Interviewer: What is the target?

Designer: A toxin from Bifidobacterium, or possibly one domain of it. The site combines a helix and loops near its N-terminus with neighbouring strands. Every structure and binding effect here is computed, and nothing is measured.

Interviewer: The target sequence is MRFAPSAFRHGYTRQEAIYAIAHSVGDDQQGDDPEVRIYVGHPRAGSLDDDWLEVGCRERTHEVVIFHVMRLSDNWSYLLCQDREEKS

The starting nanobody, numbered sequentially along its chain, is QVQLVEYGGGSVQAGGYLRLSCVASGSISSLKWMGWYRQAPGKERELVASIESDGTIGYADSVKGRFTISRDNAKNTVYLQMNSLKPEDTAVYYCAAEADLRGDDDYWGQGTQVTVSS

Folding the sequences together gives this model.
């Protein structure tokens, strides 16, 4: 697993990105590129319920490149509702 | 085959200035993002300044007002003017670049040492 330089633009750490992927609540392909996937998850155990990250990865056979880590945007917020019941 | 080469590192006294440059060479046709990172001993690599091909610029809070990034798009060269240097700015400074911001092509330089003595 490798981080592209621009992945650090928004000040999130490697650990926050890795945690969000590993415990993601939703993910989807970005556009028509089968290698690029967006994950949505919390940055750490014990995160506030509304503390969500979107993490962009290029996933190849033997390499994963994290190129994007930021606070969840409207573009990807639908991944919170992916096949899930509303929770209180 | 693509290389980033940093120039301009060195030693200065606090309050001094340095200008770093980073030249991209090889088969890159265009770069959408270039930037400077630094790493002090025992710390993680941190973003210092970035510039996108459309001229969008970002700075770390710790360097705002003291450092200036600029880019010559025709030469694929990025400059970092570092003014009012402090001992806390001591680090290895790395140039980085990306062709597409989607994890396809990214590059790092070997780094250049900047040392600021009080």

What does the binder substitution E98K do?

Designer: E98, in CDR3, rests against target P5 and S6, hydrogen bonding to the serine's side chain and backbone. The mutant ranks worse and has no reliable docking position. Lysine cannot accept those hydrogen bonds, which probably explains the loss.

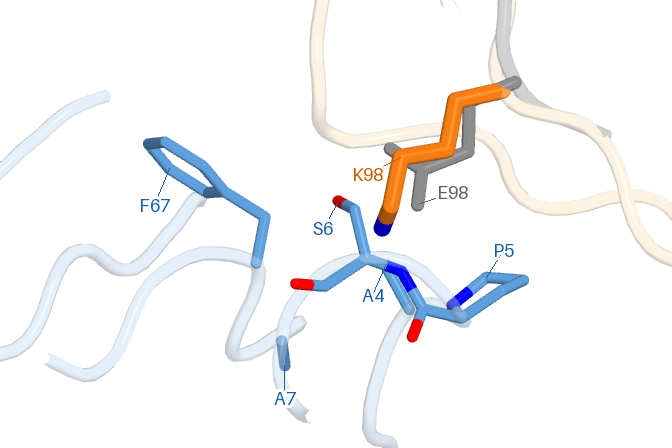
E98K near target P5 and S6, with the old side chain gray, the new one orange and target residues blue. In every panel, a dashed line is a polar contact in that particular model; only those that persist from model to model count as bonds in the text.

Interviewer: And D104W?

Designer: This CDR3 aspartate lies against target R58 and forms a salt bridge with target R60. Tryptophan is predicted to impair binding, leaving the placement uncertain. Losing a negative charge beside these arginines is a likely cause.

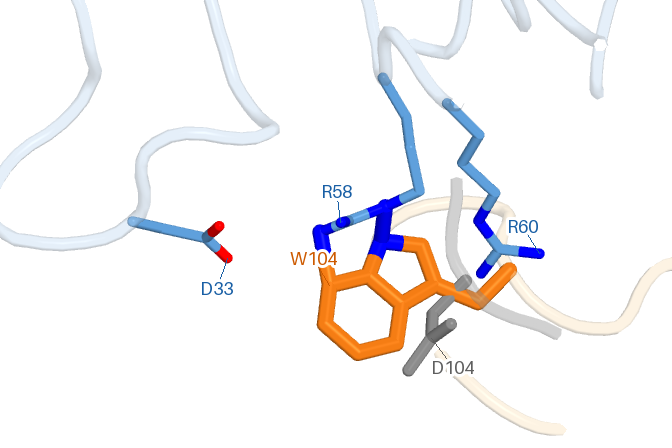
D104W with target D33, R58 and R60.

Interviewer: What about R102Y with D104Y?

Designer: Alongside D104's arginine contacts, this involves R102 in CDR3, which touches target F67 and makes a backbone hydrogen bond to target R58. The mutant underperforms in silico, without a dependable pose. Removing the aspartate could suffice, though the effects cannot be separated.

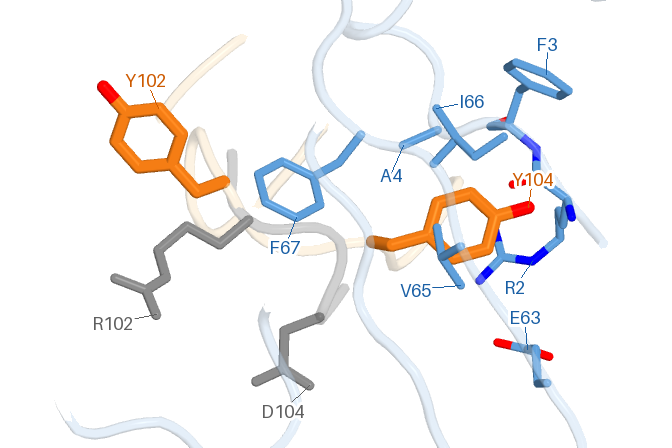
R102Y and D104Y with target E63, V65 and F67.

Interviewer: How does R102M fare alone?

Designer: It replaces that same arginine beside target R58 and F67, and is predicted to be neutral. Methionine keeps the backbone bond and the F67 contact while reaching target V36. The positive charge seems dispensable.

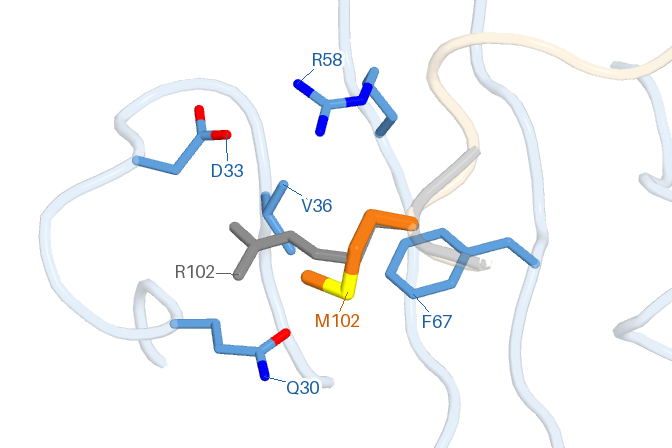
R102M with target V36, R58 and F67.

Interviewer: Suppose A96L accompanies R102I.

Designer: A96, at the base of CDR3, touches target P5, while R102 meets target R58 and F67. The modelled interaction gets weaker, and no trustworthy arrangement emerges. Leucine might crowd the proline, or branched isoleucine might strain the loop.

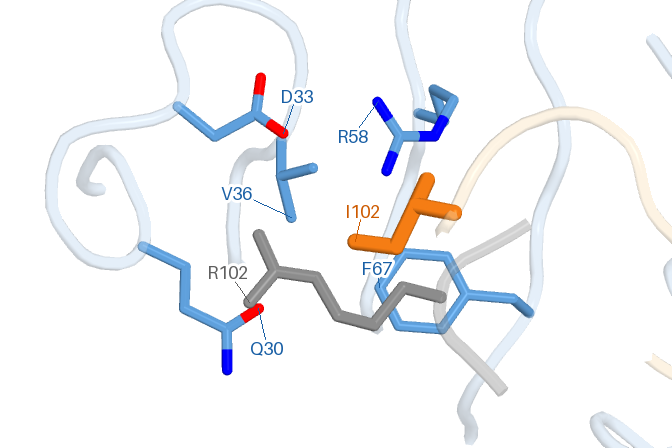
R102I with target V36, R58 and F67.

Interviewer: What happens with D104F and D106K?

Designer: Both CDR3 aspartates form salt bridges, D104 with target R60 and D106 with target R2, and D106 also touches target P5. The pair is predicted to be deleterious, and the docking is unresolved. Trading acids for a ring and a positive charge plausibly suits this arginine-rich surface poorly.

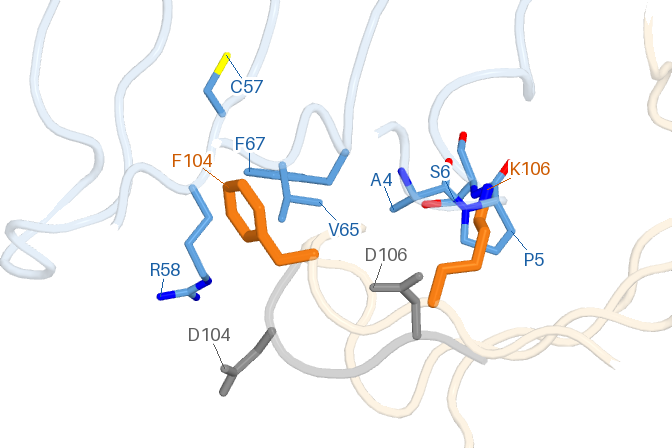
D104F and D106K with target P5, R58 and V65.

Interviewer: And D100Y with G103A, also in CDR3?

Designer: D100 has no stable partner, and G103 only grazes target R58, R60, V65 and F67. This mutant ranks worse and cannot be placed with confidence. The contacts offer little explanation, although the loop may need glycine's flexibility.

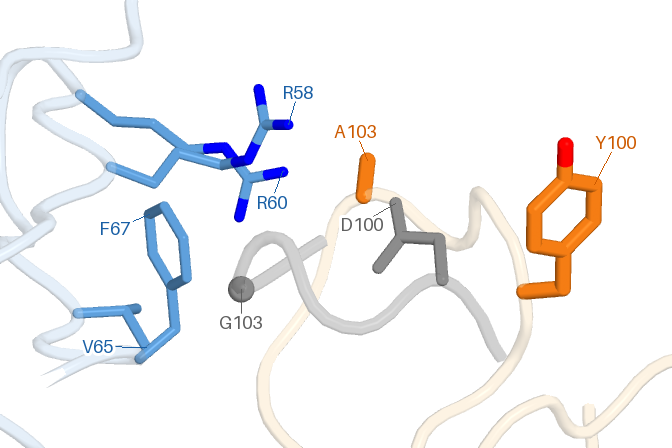
D100Y and G103A with target R58, R60, V65 and F67.

Interviewer: What about W33F with G58F?

Designer: Binder W33, in CDR1, sits against target P5 and S6, while binder G58, in CDR2, makes no lasting contact. The mutant outperforms in silico and becomes the parent sequence. F33 keeps the tryptophan's partners, and F58 reaches target R9. A ring against arginine's flat end could supply the gain, but neither substitution is isolated.

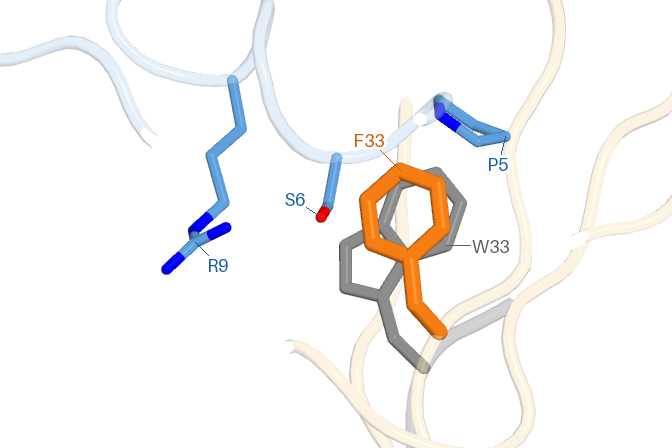
W33F with target P5, S6 and R9.

Interviewer: How does that parent sequence take D104P with Y107L?

Designer: D104 engages target R58 and R60, whereas Y107 in CDR3 has no consistent contact. The combination is predicted to impair binding, with no credible pose. Proline removes the charge and restricts the backbone, and either could matter.

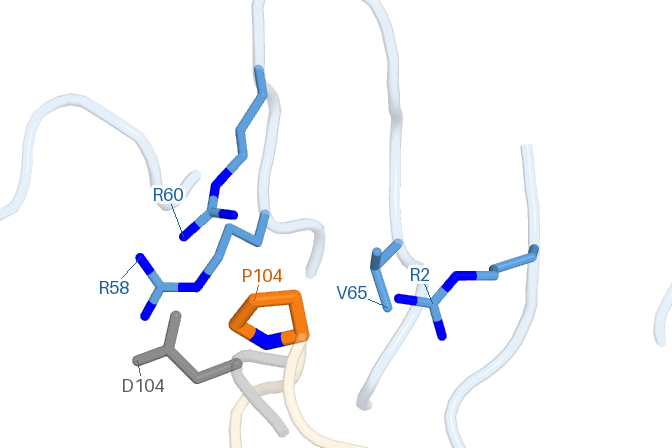
D104P with target R2, R58, R60 and V65.

Interviewer: And E98R with D104G?

Designer: These replace the hydrogen bonding partner of target S6 and the salt bridge partner of target R60. The modelled interaction gets much weaker, and the binder's position is uncertain. Two polar anchors probably fail together, consistent with the single substitutions at both positions.

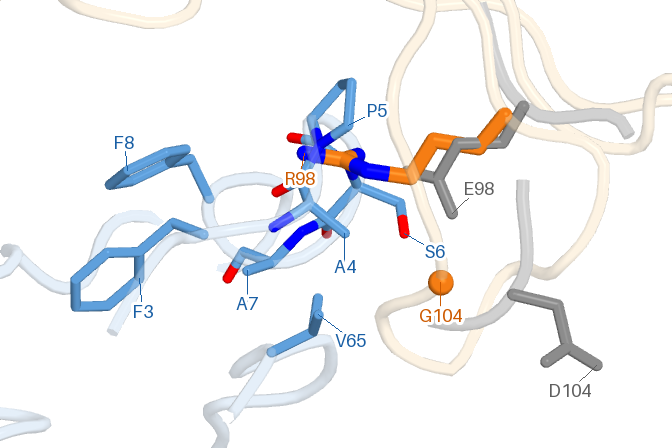
E98R and D104G with target P5, S6 and V65.

Interviewer: What does A99L do?

Designer: A99 in CDR3 has no steady contact with the target. The ranking is essentially unchanged, so the parent sequence stays. Leucine finds no partner either, although binder F33 now touches target R9. Position 99 seems to lie outside the interface.

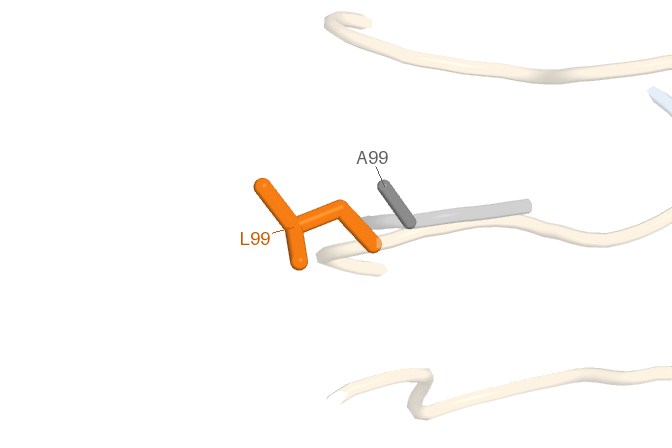
A99L, with no target residue close enough to be drawn.

Interviewer: What about R102D with D106W?

Designer: In this parent sequence, R102 hydrogen bonds to target Q30 and forms a salt bridge with target D33, but its backbone bond to target R58 holds like charges close together. D106 meets target R2 and P5. The pair is predicted to improve binding greatly and is carried forward.

D102 keeps the backbone bond and turns repulsion into a salt bridge with R58. W106 gives up a salt bridge but spreads across target R2, A4, P5 and V65. Elsewhere, binder F33 and L101 gain target R9, binder F58 gains target G11, and D104 stops leaning on R58. Better charge matching and broader nonpolar burial could both contribute.

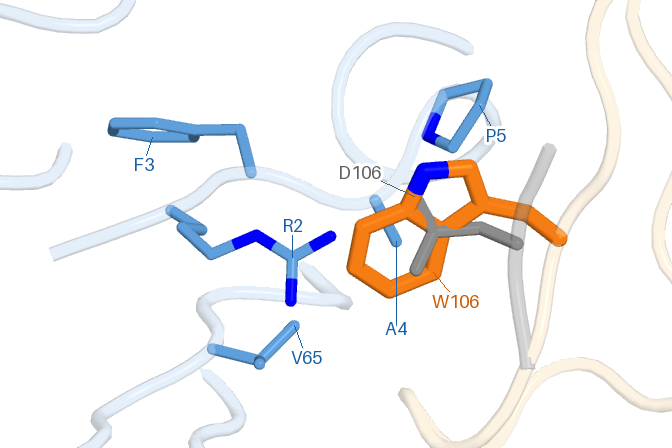
D106W with target R2, A4, P5 and V65.

Interviewer: And F58Y with G103S?

Designer: Binder F58 lies against target R9 and G11, and G103 skims target R58, V65 and F67. The mutant ranks far worse. Tyrosine adds target H10, but S103 has no steady contact. D102 loses its salt bridge while meeting F67, L101 leaves R9, and D104 approaches the like charge of target E63. This suggests a displaced CDR3, perhaps from losing glycine.

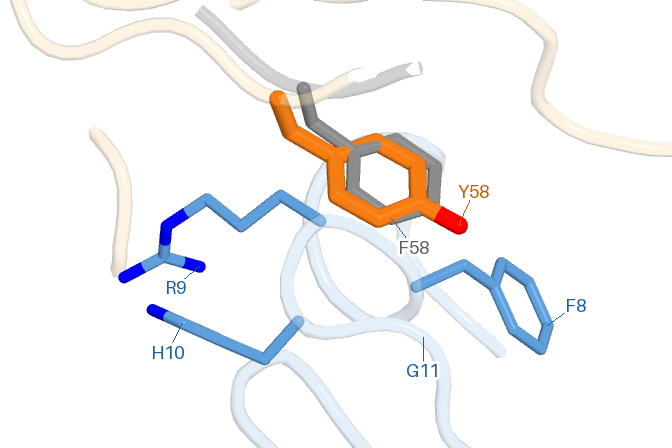
F58Y with target R9, H10 and G11.

Interviewer: How about F58W with D102E?

Designer: Binder F58 covers target R9 and G11, while D102 holds target R58 by a backbone bond and a salt bridge. Together the substitutions underperform in silico. Tryptophan adds target H10, and glutamate keeps only the backbone bond, with D104 taking over the bridge. Either larger side chain may fit less well.

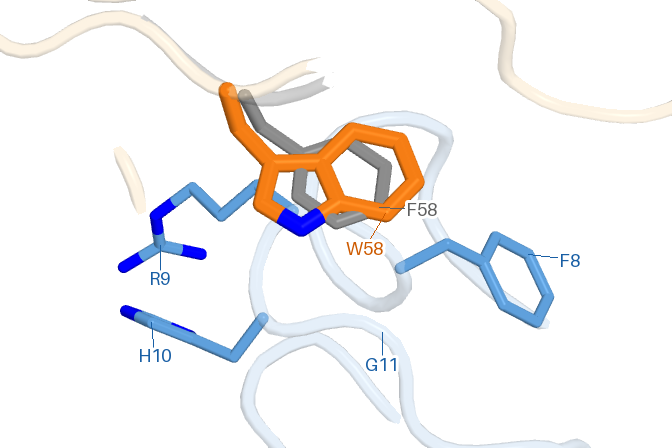
F58W with target R9, H10 and G11.

Interviewer: What does A96V do?

Designer: The alanine touches target P5. With valine the modelled interaction gets stronger, making this the parent sequence. The partner is still P5, so valine probably fills the space beside the proline more snugly. Leucine may have overshot, though it came with another substitution.

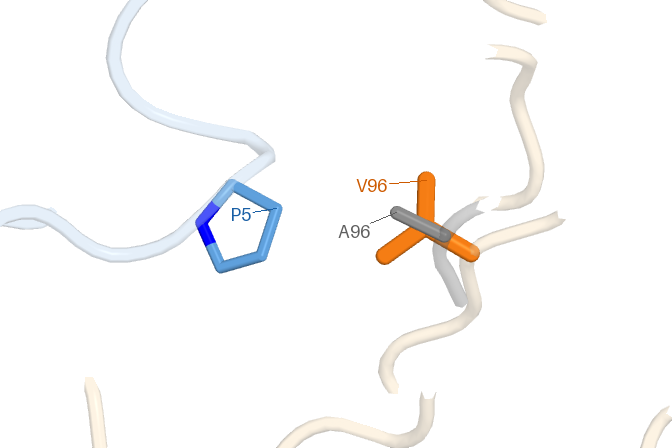
A96V with target P5.

Interviewer: And L101F with D105T?

Designer: In CDR3, L101 rests on target R9, and D105 has no regular partner. The pair is predicted to be neutral and is not kept. F101 adds target S6, T105 stays unengaged, and D102 loses its salt bridge. A gain and a loss may cancel.

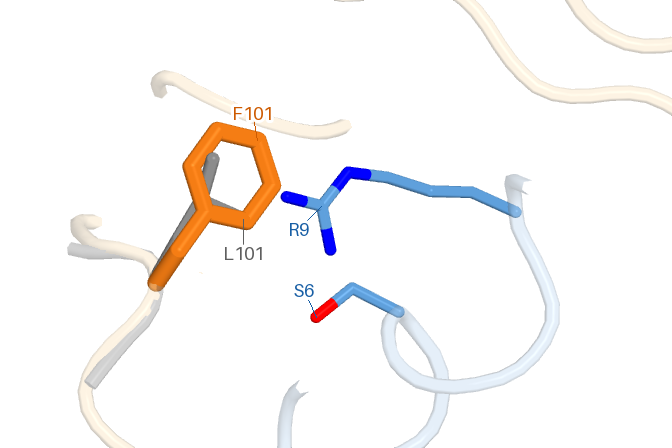
L101F with target S6 and R9.

Interviewer: What about L101M with G103Y?

Designer: L101 meets target R9, and G103 lightly brushes the target strands. The mutant is predicted to be strongly deleterious. Methionine retains R9, tyrosine contacts target V36, R58 and F67, and binder E98 and W106 add target P5 and F3, respectively. However, D102 loses both its backbone bond and its salt bridge to R58. The tyrosine probably pries the loop out of position.

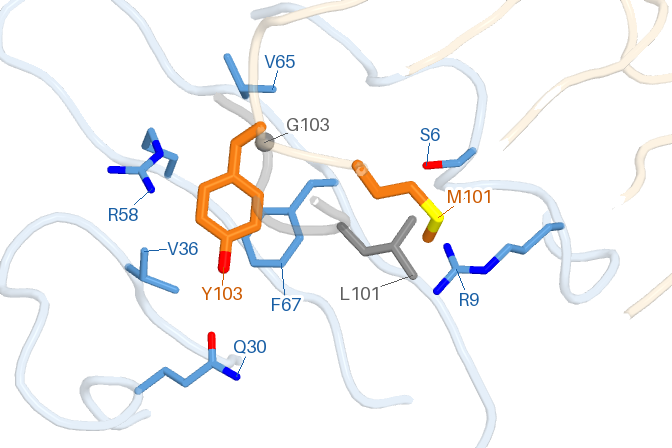
G103Y and L101M with target R9, V36, R58 and F67.

Interviewer: How do L101I and D102Y fare?

Designer: The original residues engage target R9 and R58, respectively. The mutant ranks about level, and the parent sequence remains. Isoleucine only grazes target S6, R9 and F67. Tyrosine keeps the backbone bond and rests on F67, while D104 forms a salt bridge with R58, apparently compensating for the missing acid.

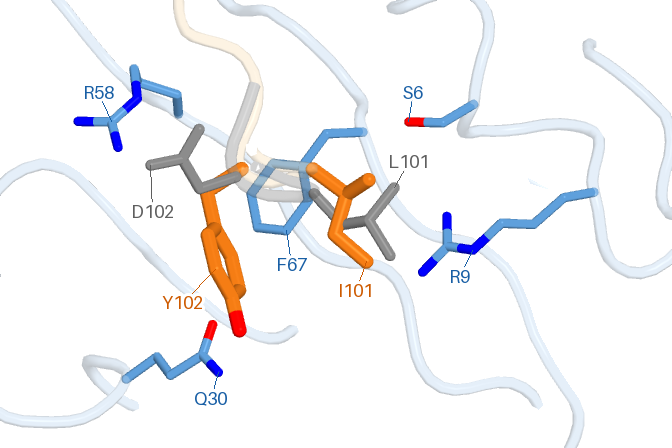
D102Y and L101I with target R9, R58 and F67.

Interviewer: And F33L with D104G?

Designer: Binder F33 contacts target P5, S6 and R9, and D104 pairs with target R60. The modelled interaction becomes far weaker. Leucine scarcely reaches S6 and R9, and glycine only brushes target R58. Binder F58 loses target G11 and L101 loses R9, although E98 and W106 gain target P5 and F3. Losing the ring and the salt bridge probably loosens both sides of the site.

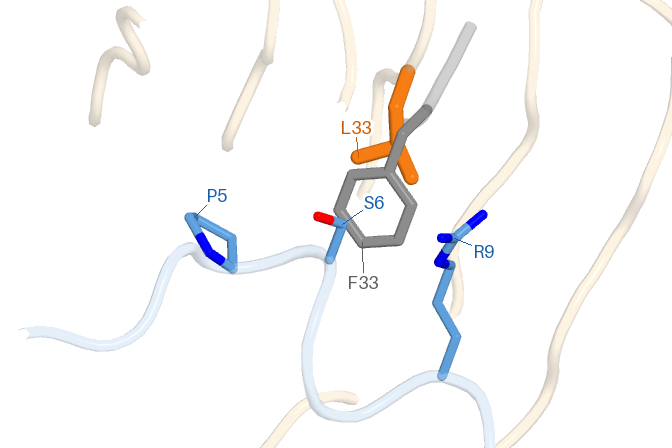
F33L with target P5, S6 and R9.

Interviewer: Which design ranks best overall?

Designer: The one carrying W33F, G58F, A96V, R102D and D106W. It ranks far better than the start and has a confidently predicted interface. Its sequence is QVQLVEYGGGSVQAGGYLRLSCVASGSISSLKFMGWYRQAPGKERELVASIESDGTIFYADSVKGRFTISRDNAKNTVYLQMNSLKPEDTAVYYCVAEADLDGDDWYWGQGTQVTVSS

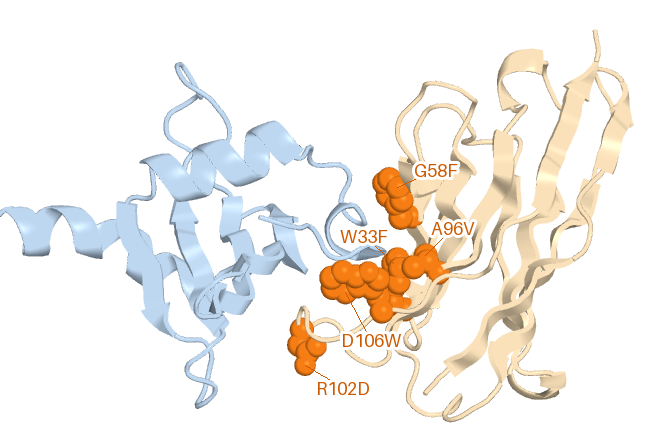
The final complex, with the target pale blue, the binder pale orange and side chains differing from the start as orange spheres.

Interviewer: So what does this target want from a binder?

Designer: The predictions favor a snug, largely nonpolar surround for target P5, made by binder F33, V96, W106 and framework Y37 and W108, with Y37 also hydrogen bonding to the proline's backbone. Target R9 suits binder F33, L47, F58 and L101 around it, plus a salt bridge from E52.

They also favor glutamate at binder 98 for target S6 and aspartate at 104 for target R60. At 102, several side chains are tolerated with the backbone bond to target R58 intact, and aspartate adds a salt bridge. At 106, a broad ring can replace the acid.

The things to avoid are positive charge at 98, loss of the acid at 104 and, on the evidence of paired substitutions, replacing G103 or enlarging F58. Extra contacts seem to offer little when they cost CDR3 its hold on the target's arginines.